Q: What is the starting design, and how does it sit on its target?

A: It is a 90-residue minibinder against a flavodoxin-like domain-containing protein from the PVC group of bacteria.

Target sequence: MKTLVVFYSRTGHTRSVAQRLASRLNADLEELKERADRTGVFGFLKGGRDAIQKRPAVLYPVRKNPADYDMVIIGSPIWAFTICPAVRTYLSNHASSIKRMASFCTHGGGGPSKSYTEAEKLLGKPLAATLALRDKAVKRGECDAAITAFVGTITATPA

Starting binder sequence: GGKITKEKAAETLKKIKEAESEDHAHQILFMFLLDLGMGAGEFFKNVKEKADPEIAEEIAEIEERLDNKENPVENLKELFKALLKMDVLQ

Here is the predicted structure of the unmutated complex.
């Protein structure tokens, strides 16, 4: 199963999970880059408003073609109860090229909120698996069991 | 639209102190501003205009440190501590 992990990360929590998933699945990585500066308090506040208003991001070109993969895993931080603008934009642009998709999110304690529903809406079909991780569990390295279960679900449901 | 109250400011400060990450603390500020119905720029302008000069200067210094991306969680705590000093809050 050829797998691509596509993600956006502001502070590194989502990136850390993506890297661990890629190691476990021998997957390729695509970190989404956007023009907007999401750093700092004011960058975060603008990012949250963009997310809640479903405003598209301006993405730098991606390097991996999702059509080349059997499974695409989408990773997003949860901003304003939903997926971040970069991930929303990627899905809007590439959903028709994705054969199967799973999703993970990182959050500060509010859970996945509407992220899975929004991702399925943009994809046009159900997610193969989902994973939600608290930022503090990621920071403390306390997410092995959840990652193992998620990987098990993905590898147990072949294309 | 709501008004800034001592109860709301104190509640928000407590949430920021208990935040699990920088992003969580920023989310708490985002929700506070959303409840007020104003953006960050309007918020800082409003509180600096209403505060006594010494407190307004403190808030302006905190705003500058946040704009410079300095110690964001600590400066968010200092922001809400400064808000709690304002005499115009209930």
């Amino acid at each position: 199963m050829k797998t691509l992990v596509v993600f956006y990360s502001r502070t590194g929590h989502t990136r850390s999970v993506a890297q661990r998933l890629a190691s476990r699945l021998n997957a390729d990585l695509e970190e989404l880059k956007e023009r907007a500066d999401r750093t700092g308090v004011f960058g975060f506040l603008k990012g949250g408003r963009d997310a809640i208003q479903k405003r598209p991001a301006v993405l730098y070109p991606v390097r991996k073609n999702p059509a080349d993969y059997d499974m695409v895993i989408i990773g997003s931080p949860i901003w304003a109860f939903t997926i971040c603008p970069a991930v929303r934009t990627y899905l809007s642009n590439h959903a028709s090229s994705i054969k199967r998709m799973a999703s993970f999110c990182t959050h500060g304690g509010g859970g996945p909120s509407k992220s899975y529903t929004e991702a399925e809406k943009l994809l046009g079909k159900p997610l193969a698996a989902t994973l939600a991780l608290r930022d503090k569990a990621v920071k403390r390295g306390e997410c092995d069991a959840a990652i193992t279960a998620f990987v098990g679900t993905i590898t147990a449901t072949p294309a | 639209g709501g008004k800034i109250t001592k109860e709301k400011a104190a509640e928000t400060l407590k949430k920021i102190k208990e935040a699990e990450s920088e992003d969580h603390a920023h989310q708490i500020l985002f929700m506070f501003l959303l409840d007020l119905g104003m953006g960050a720029g309007e918020f800082f302008k409003n509180v600096k205009e209403k505060a006594d000069p010494e407190i307004a200067e403190e808030i302006a210094e905190i705003e500058e440190r946040l704009d410079n991306k300095e110690n964001p969680v600590e400066n968010l705590k200092e922001l809400f501590k400064a808000l709690l000093k304002m005499d115009v809050l209930q």

Every structure and outcome here is computed, and no binding has been measured. The binder's second helix and the loop before it bring acidic residues up to the target's R10 and R134, while the rest of that helix lies along the target's V41, F44 and L45. The binder's later helices cover the target's V41 and F42.

Q: The first trial is L66S. The binder's L66, in helix 4, packs against the target's V41 and F42. What is the expected affinity change?

A: A large predicted decrease, and the variant has no reliable docked position. Serine is small and polar, so it probably leaves these hydrophobic side chains poorly covered. The starting design remains the current lead.

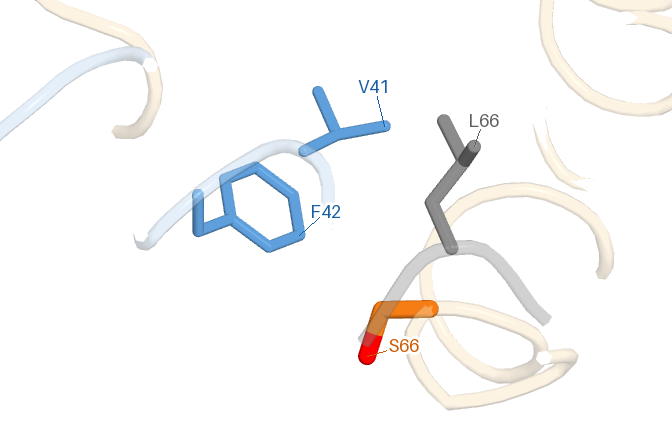
L66S, overlaid on the earlier design's pose beside the target's V41 and F42, with the old side chain gray, the new one orange and target residues blue. Throughout, dashed lines are the polar contacts of just the one model drawn; the text follows the consensus of the predictions, so the two can differ.

Q: The binder's D23, in helix 2, forms a salt bridge with the target's R10, hydrogen-bonds to T11, and lies against F44 and near the like-charged D135. Is D23T likely to hurt the interaction?

A: Yes, it likely does, and it is dropped. Threonine only grazes those residues. Losing the charge pairing with R10 seems to outweigh any relief from repulsion by D135.

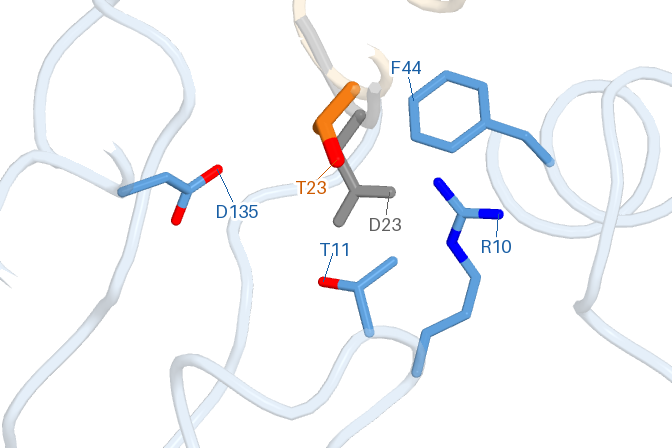
D23T with the target's R10, T11, F44 and D135.

Q: In helix 4, the binder's L66 rests on the target's V41 and F42, and its D67 on F42. With L66M/D67K, would the complex be more or less stable?

A: More stable, by prediction, so this becomes the current lead. Both new residues keep the same partners. Flexible methionine may fit the patch more closely, and lysine's long hydrocarbon stem may suit an aromatic ring better than aspartate does, but neither mutation can be credited alone.

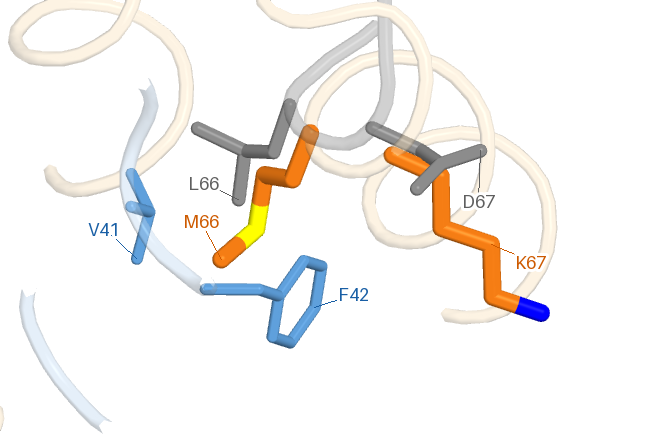
L66M/D67K with the target's V41 and F42.

Q: The binder's E20, in the loop before helix 2, makes a salt bridge with the target's R134 and leans on K136. How is E20L expected to change affinity?

A: Predicted affinity falls, so E20 stays. Leucine cannot pair with R134 and only brushes K136. The binder's S21, E22 and H24 also lose their polar links to the target, suggesting that the acid helps hold this whole stretch in place.

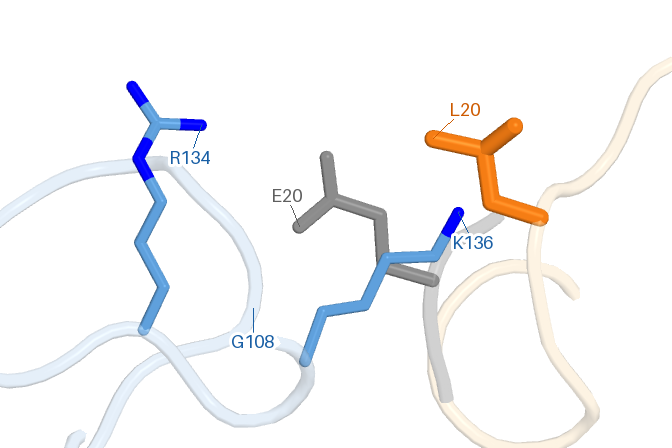
E20L with the target's G108, R134 and K136.

Q: The binder's H26, in helix 2, hydrogen-bonds to the target's R10 and packs against V41 and F44. Is H26L likely to weaken the interaction?

A: No, it should actually help, and it joins the current lead. Leucine gives up the hydrogen bond but keeps the packing, and the binder's K69 gains a hydrogen bond to the backbone of the target's T39. A nonpolar side chain probably suits this greasy spot better than histidine.

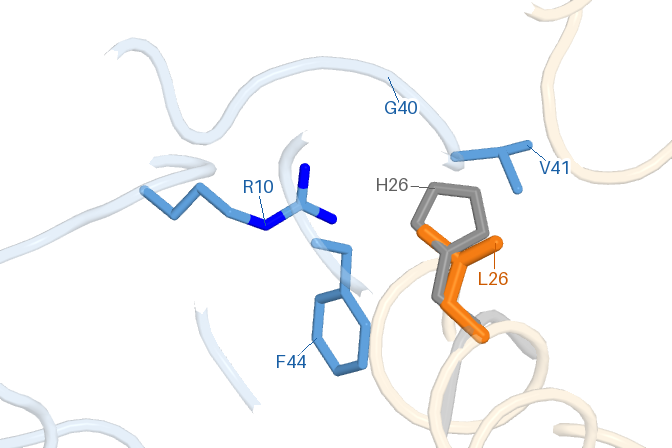
H26L with the target's R10, G40, V41 and F44.

Q: With the binder's L26 now against the target's V41 and F44, would L26I make the complex more or less stable?

A: About equally stable in the prediction, so leucine is kept. Isoleucine touches the same residues and reaches the target's L45, while the binder's K69 loses its new backbone hydrogen bond. Either shape seems to fill the space adequately.

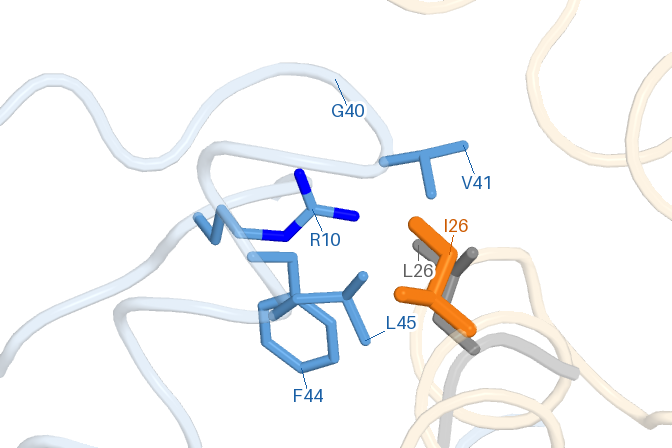
L26I with the target's R10, G40, V41, F44 and L45.

Q: In the current lead, the binder's D23 pairs with the target's R10, touches F44 and sits near D135. What affinity change is expected from D23I?

A: A steep predicted drop, with no dependable bound arrangement, so it is set aside. Like threonine, isoleucine is uncharged and branches close to the backbone. It also lacks any polar group, which may make it an even poorer neighbor for R10.

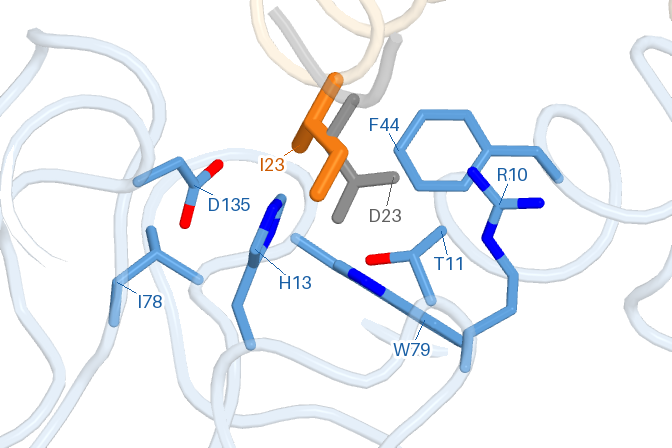
D23I with the target's R10, T11, F44 and D135 among the surrounding residues.

Q: The binder's E22, early in helix 2, also forms a salt bridge with the target's R10. Would E22N be likely to harm binding?

A: Yes, binding is predicted to weaken, and E22 stays. Asparagine finds no lasting contact, and the binder's S21 and H24 lose their hydrogen bonds to the target's D135 and G108. Being both shorter and neutral, it presumably cannot hold the arginine.

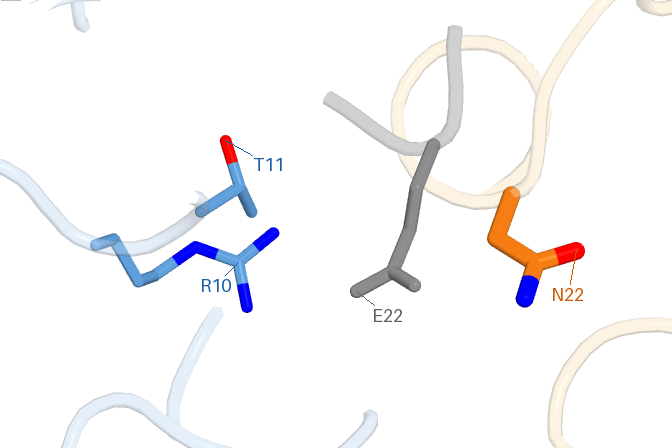
E22N with the target's R10 and T11.

Q: In the current lead, the binder's E20 pairs with the target's R134 and K136, while its F30, in helix 2, nestles among the target's L45, G48, R49 and A80. Would E20Y/F30T leave the complex more or less stable?

A: Much less stable, as modelled, and neither is kept. Tyrosine touches K136 and hydrogen-bonds to the backbone of the target's G108, but the salt bridges are gone. Threonine only skims the target's F44 and L45, and the binder's Q27 loses a hydrogen bond to the A80 backbone. Lost charge and lost bulk could both contribute.

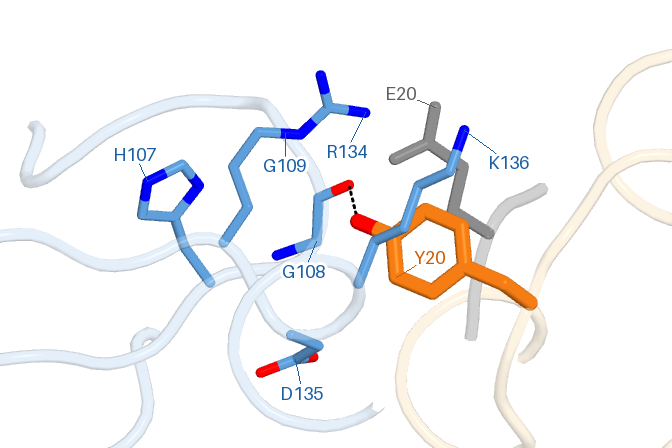
E20Y with the target's G108, R134 and K136 and their neighbors.

Q: The binder's L34, in helix 2, makes only glancing contact with the target's I52. What is the expected affinity change for L34A?

A: None to speak of in the prediction, so the current lead stands. Alanine has no consistent contact, while the backbone of the binder's E20 gains a hydrogen bond to the target's K139. The leucine apparently contributes little.

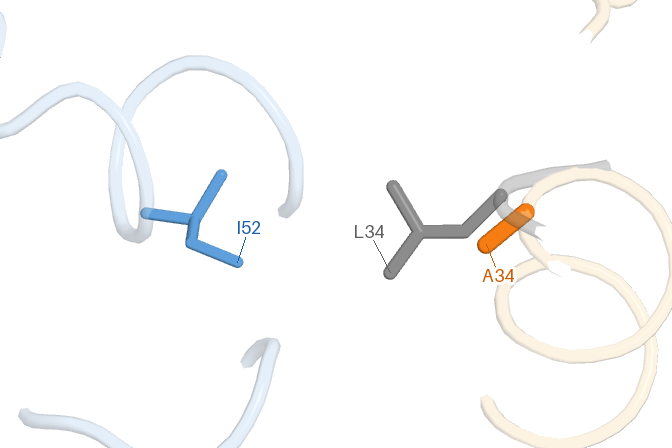
L34A with the target's I52.

Q: The binder's K69, in the loop after helix 4, forms a salt bridge with the target's D37, hydrogen-bonds to the T39 backbone and rests on T39 and G40. Is K69T likely to hurt?

A: Yes, it probably does, so lysine stays. Threonine keeps the packing but neither polar link, and the binder's Q27 loses its bond to the target's A80. Engaging D37 seems to take a long, positive side chain.

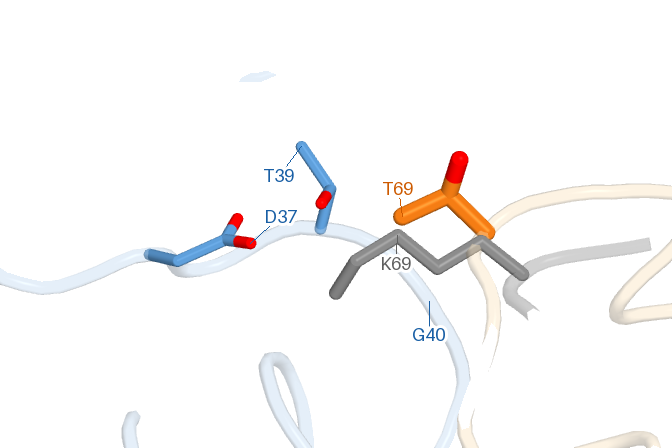
K69T with the target's D37, T39 and G40.

Q: If L34R replaced the binder leucine that grazes the target's I52, would the complex be more or less stable?

A: Its computed stability is about the same, and the mutation is not adopted. Arginine just brushes the target's I52 and F81. Since alanine is tolerated too, this position probably lies at the rim of the interface.

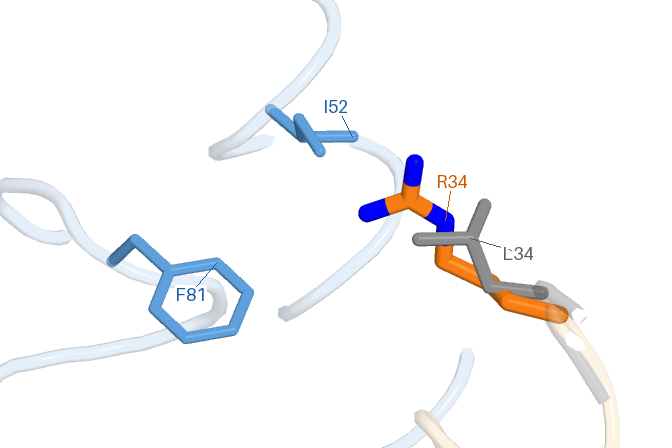
L34R with the target's I52 and F81.

Q: The binder's F30 packs among the target's L45, G48, R49 and A80. What should F30Y do to affinity?

A: It is predicted to lower it, so phenylalanine stays. Tyrosine keeps L45, G48 and A80 but loses R49. The added hydroxyl gains no hydrogen bond to the target and may crowd a snug site.

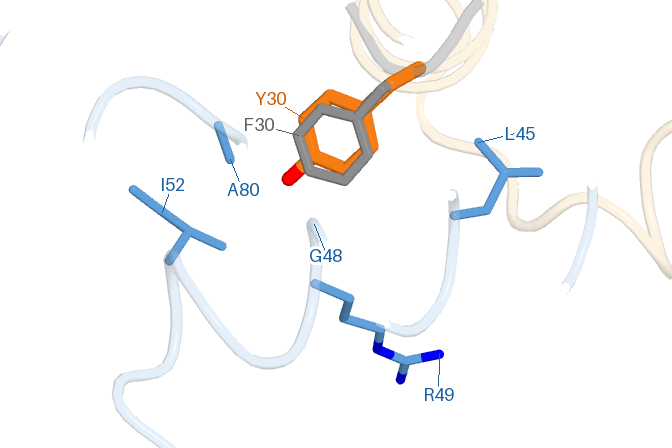
F30Y with the target's L45, G48, R49, I52 and A80.

Q: The binder's L29, in helix 2, lies on the target's L45, and its P72, in helix 5, lightly touches V41. Is L29Y/P72Y likely to damage the interaction?

A: Yes, severely, according to the prediction, and both are discarded. Y29 touches the target's V41 and L45, and Y72 packs against G40 and V41 and hydrogen-bonds to the G40 backbone. Yet the binder's S21 and E22 lose hold of the target's D135 and R10. The bulky rings may shift the binder, though the blame cannot be divided between them.

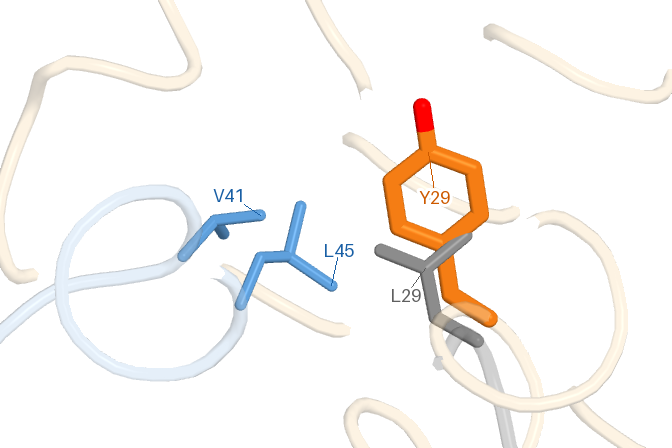
L29Y with the target's V41 and L45.

Q: The binder's L26 covers the target's V41 and F44. Would the complex be more or less stable with L26A?

A: Far less stable, by prediction, with no trustworthy placement on the target, so L26 stays. Histidine, leucine and isoleucine all occupy this space, whereas alanine probably leaves a hole in the middle of the interface.

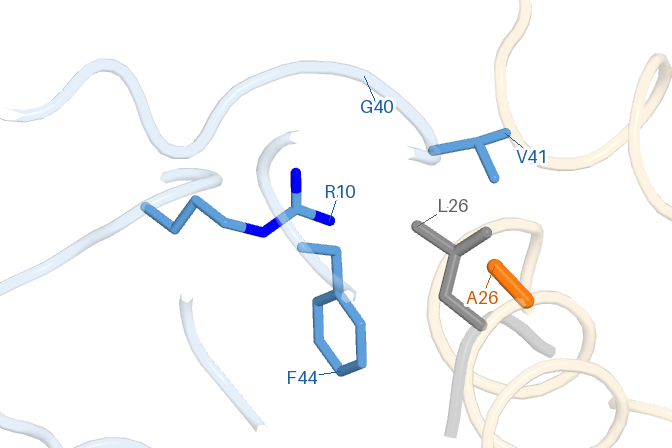
L26A, overlaid on the earlier design's pose beside the target's R10, G40, V41 and F44.

Q: The binder's D23 pairs with the target's R10 and touches F44, and its L29 rests on L45. What is the expected affinity change for D23Y/L29I?

A: A large predicted decrease, so neither is carried forward. Tyrosine packs against the target's F44 and G108 and hydrogen-bonds to the I78 backbone, while isoleucine keeps L45. The R10 pairing disappears, as do the binder's E20 and S21 links to the target's R134 and D135. The other D23 variants make tyrosine the likelier cause, but L29I is untested alone.

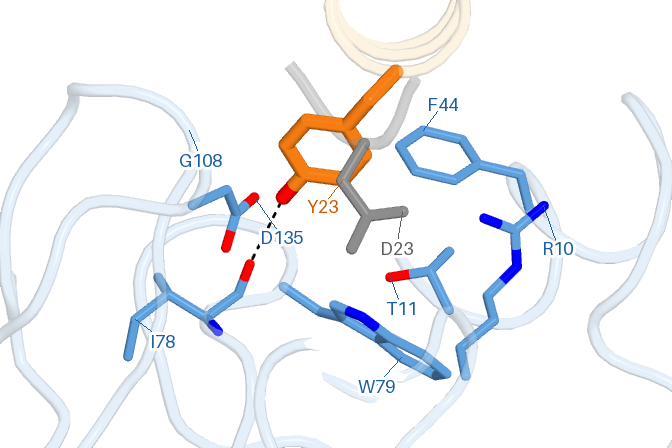
D23Y with the target's R10, F44, I78 and G108 among the surrounding residues.

Q: The binder's E20 forms salt bridges with the target's R134 and K136. Is E20D likely to hurt the interaction?

A: No, it is predicted to help, and it enters the current lead. Aspartate keeps both salt bridges and also packs against the target's G108. The shorter side chain may seat the same charge more snugly.

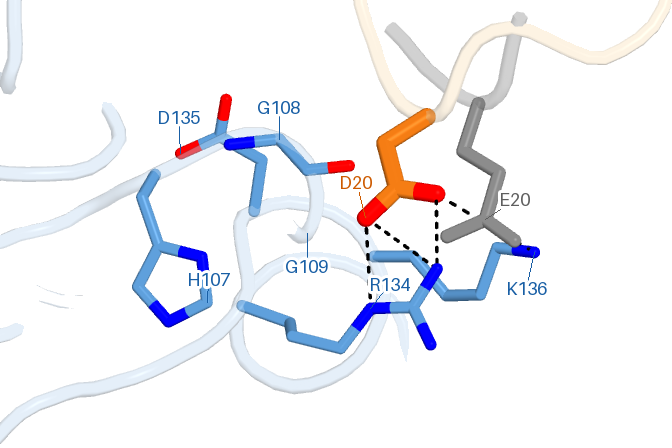
E20D with the target's G108, R134 and K136 and their neighbors.

Q: The binder's E22 pairs with the target's R10. Would E22D make the complex more or less stable?

A: Less stable, as modelled, so E22 is retained. Aspartate makes no persistent contact, although the binder's D23 now touches the target's T11. Together with E22N, this suggests that charge alone is not enough and glutamate's reach is needed.

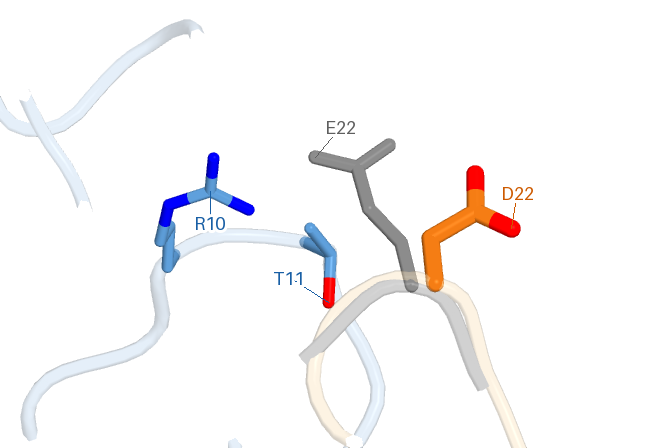
E22D with the target's R10 and T11.

Q: Which design is best overall?

A: The one carrying E20D/H26L/L66M/D67K. It is predicted to bind far better than the starting design, and its interface is modelled with confidence.

Final binder sequence: GGKITKEKAAETLKKIKEADSEDHALQILFMFLLDLGMGAGEFFKNVKEKADPEIAEEIAEIEERMKNKENPVENLKELFKALLKMDVLQ

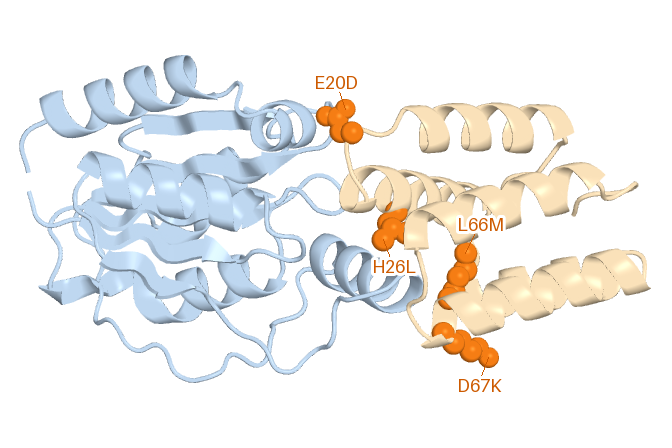
The whole final complex, with the target pale blue, the binder pale orange and side chains that differ from the start shown as orange spheres.

Q: What does this target want from a binder?

A: The predictions favor close hydrophobic cover for the target's V41, F42, F44 and L45. On the binder, that means leucine or isoleucine at 26, phenylalanine at 30, and a sizeable nonpolar residue at 66, where methionine does best in combination with lysine at 67.

Around that patch, they favor complementary charges of suitable length. Binder position 20 prefers aspartate for the target's R134 and K136, glutamate at 22 and aspartate at 23 engage R10, and lysine at 69 reaches D37. Binder position 34 tolerates very different side chains.

They disfavor removing those charges, shortening the binder's E22, putting small residues at 26 or 66, and adding a hydroxyl at 30. Bulky additions deserve caution too, since new local contacts can come at the cost of salt bridges elsewhere.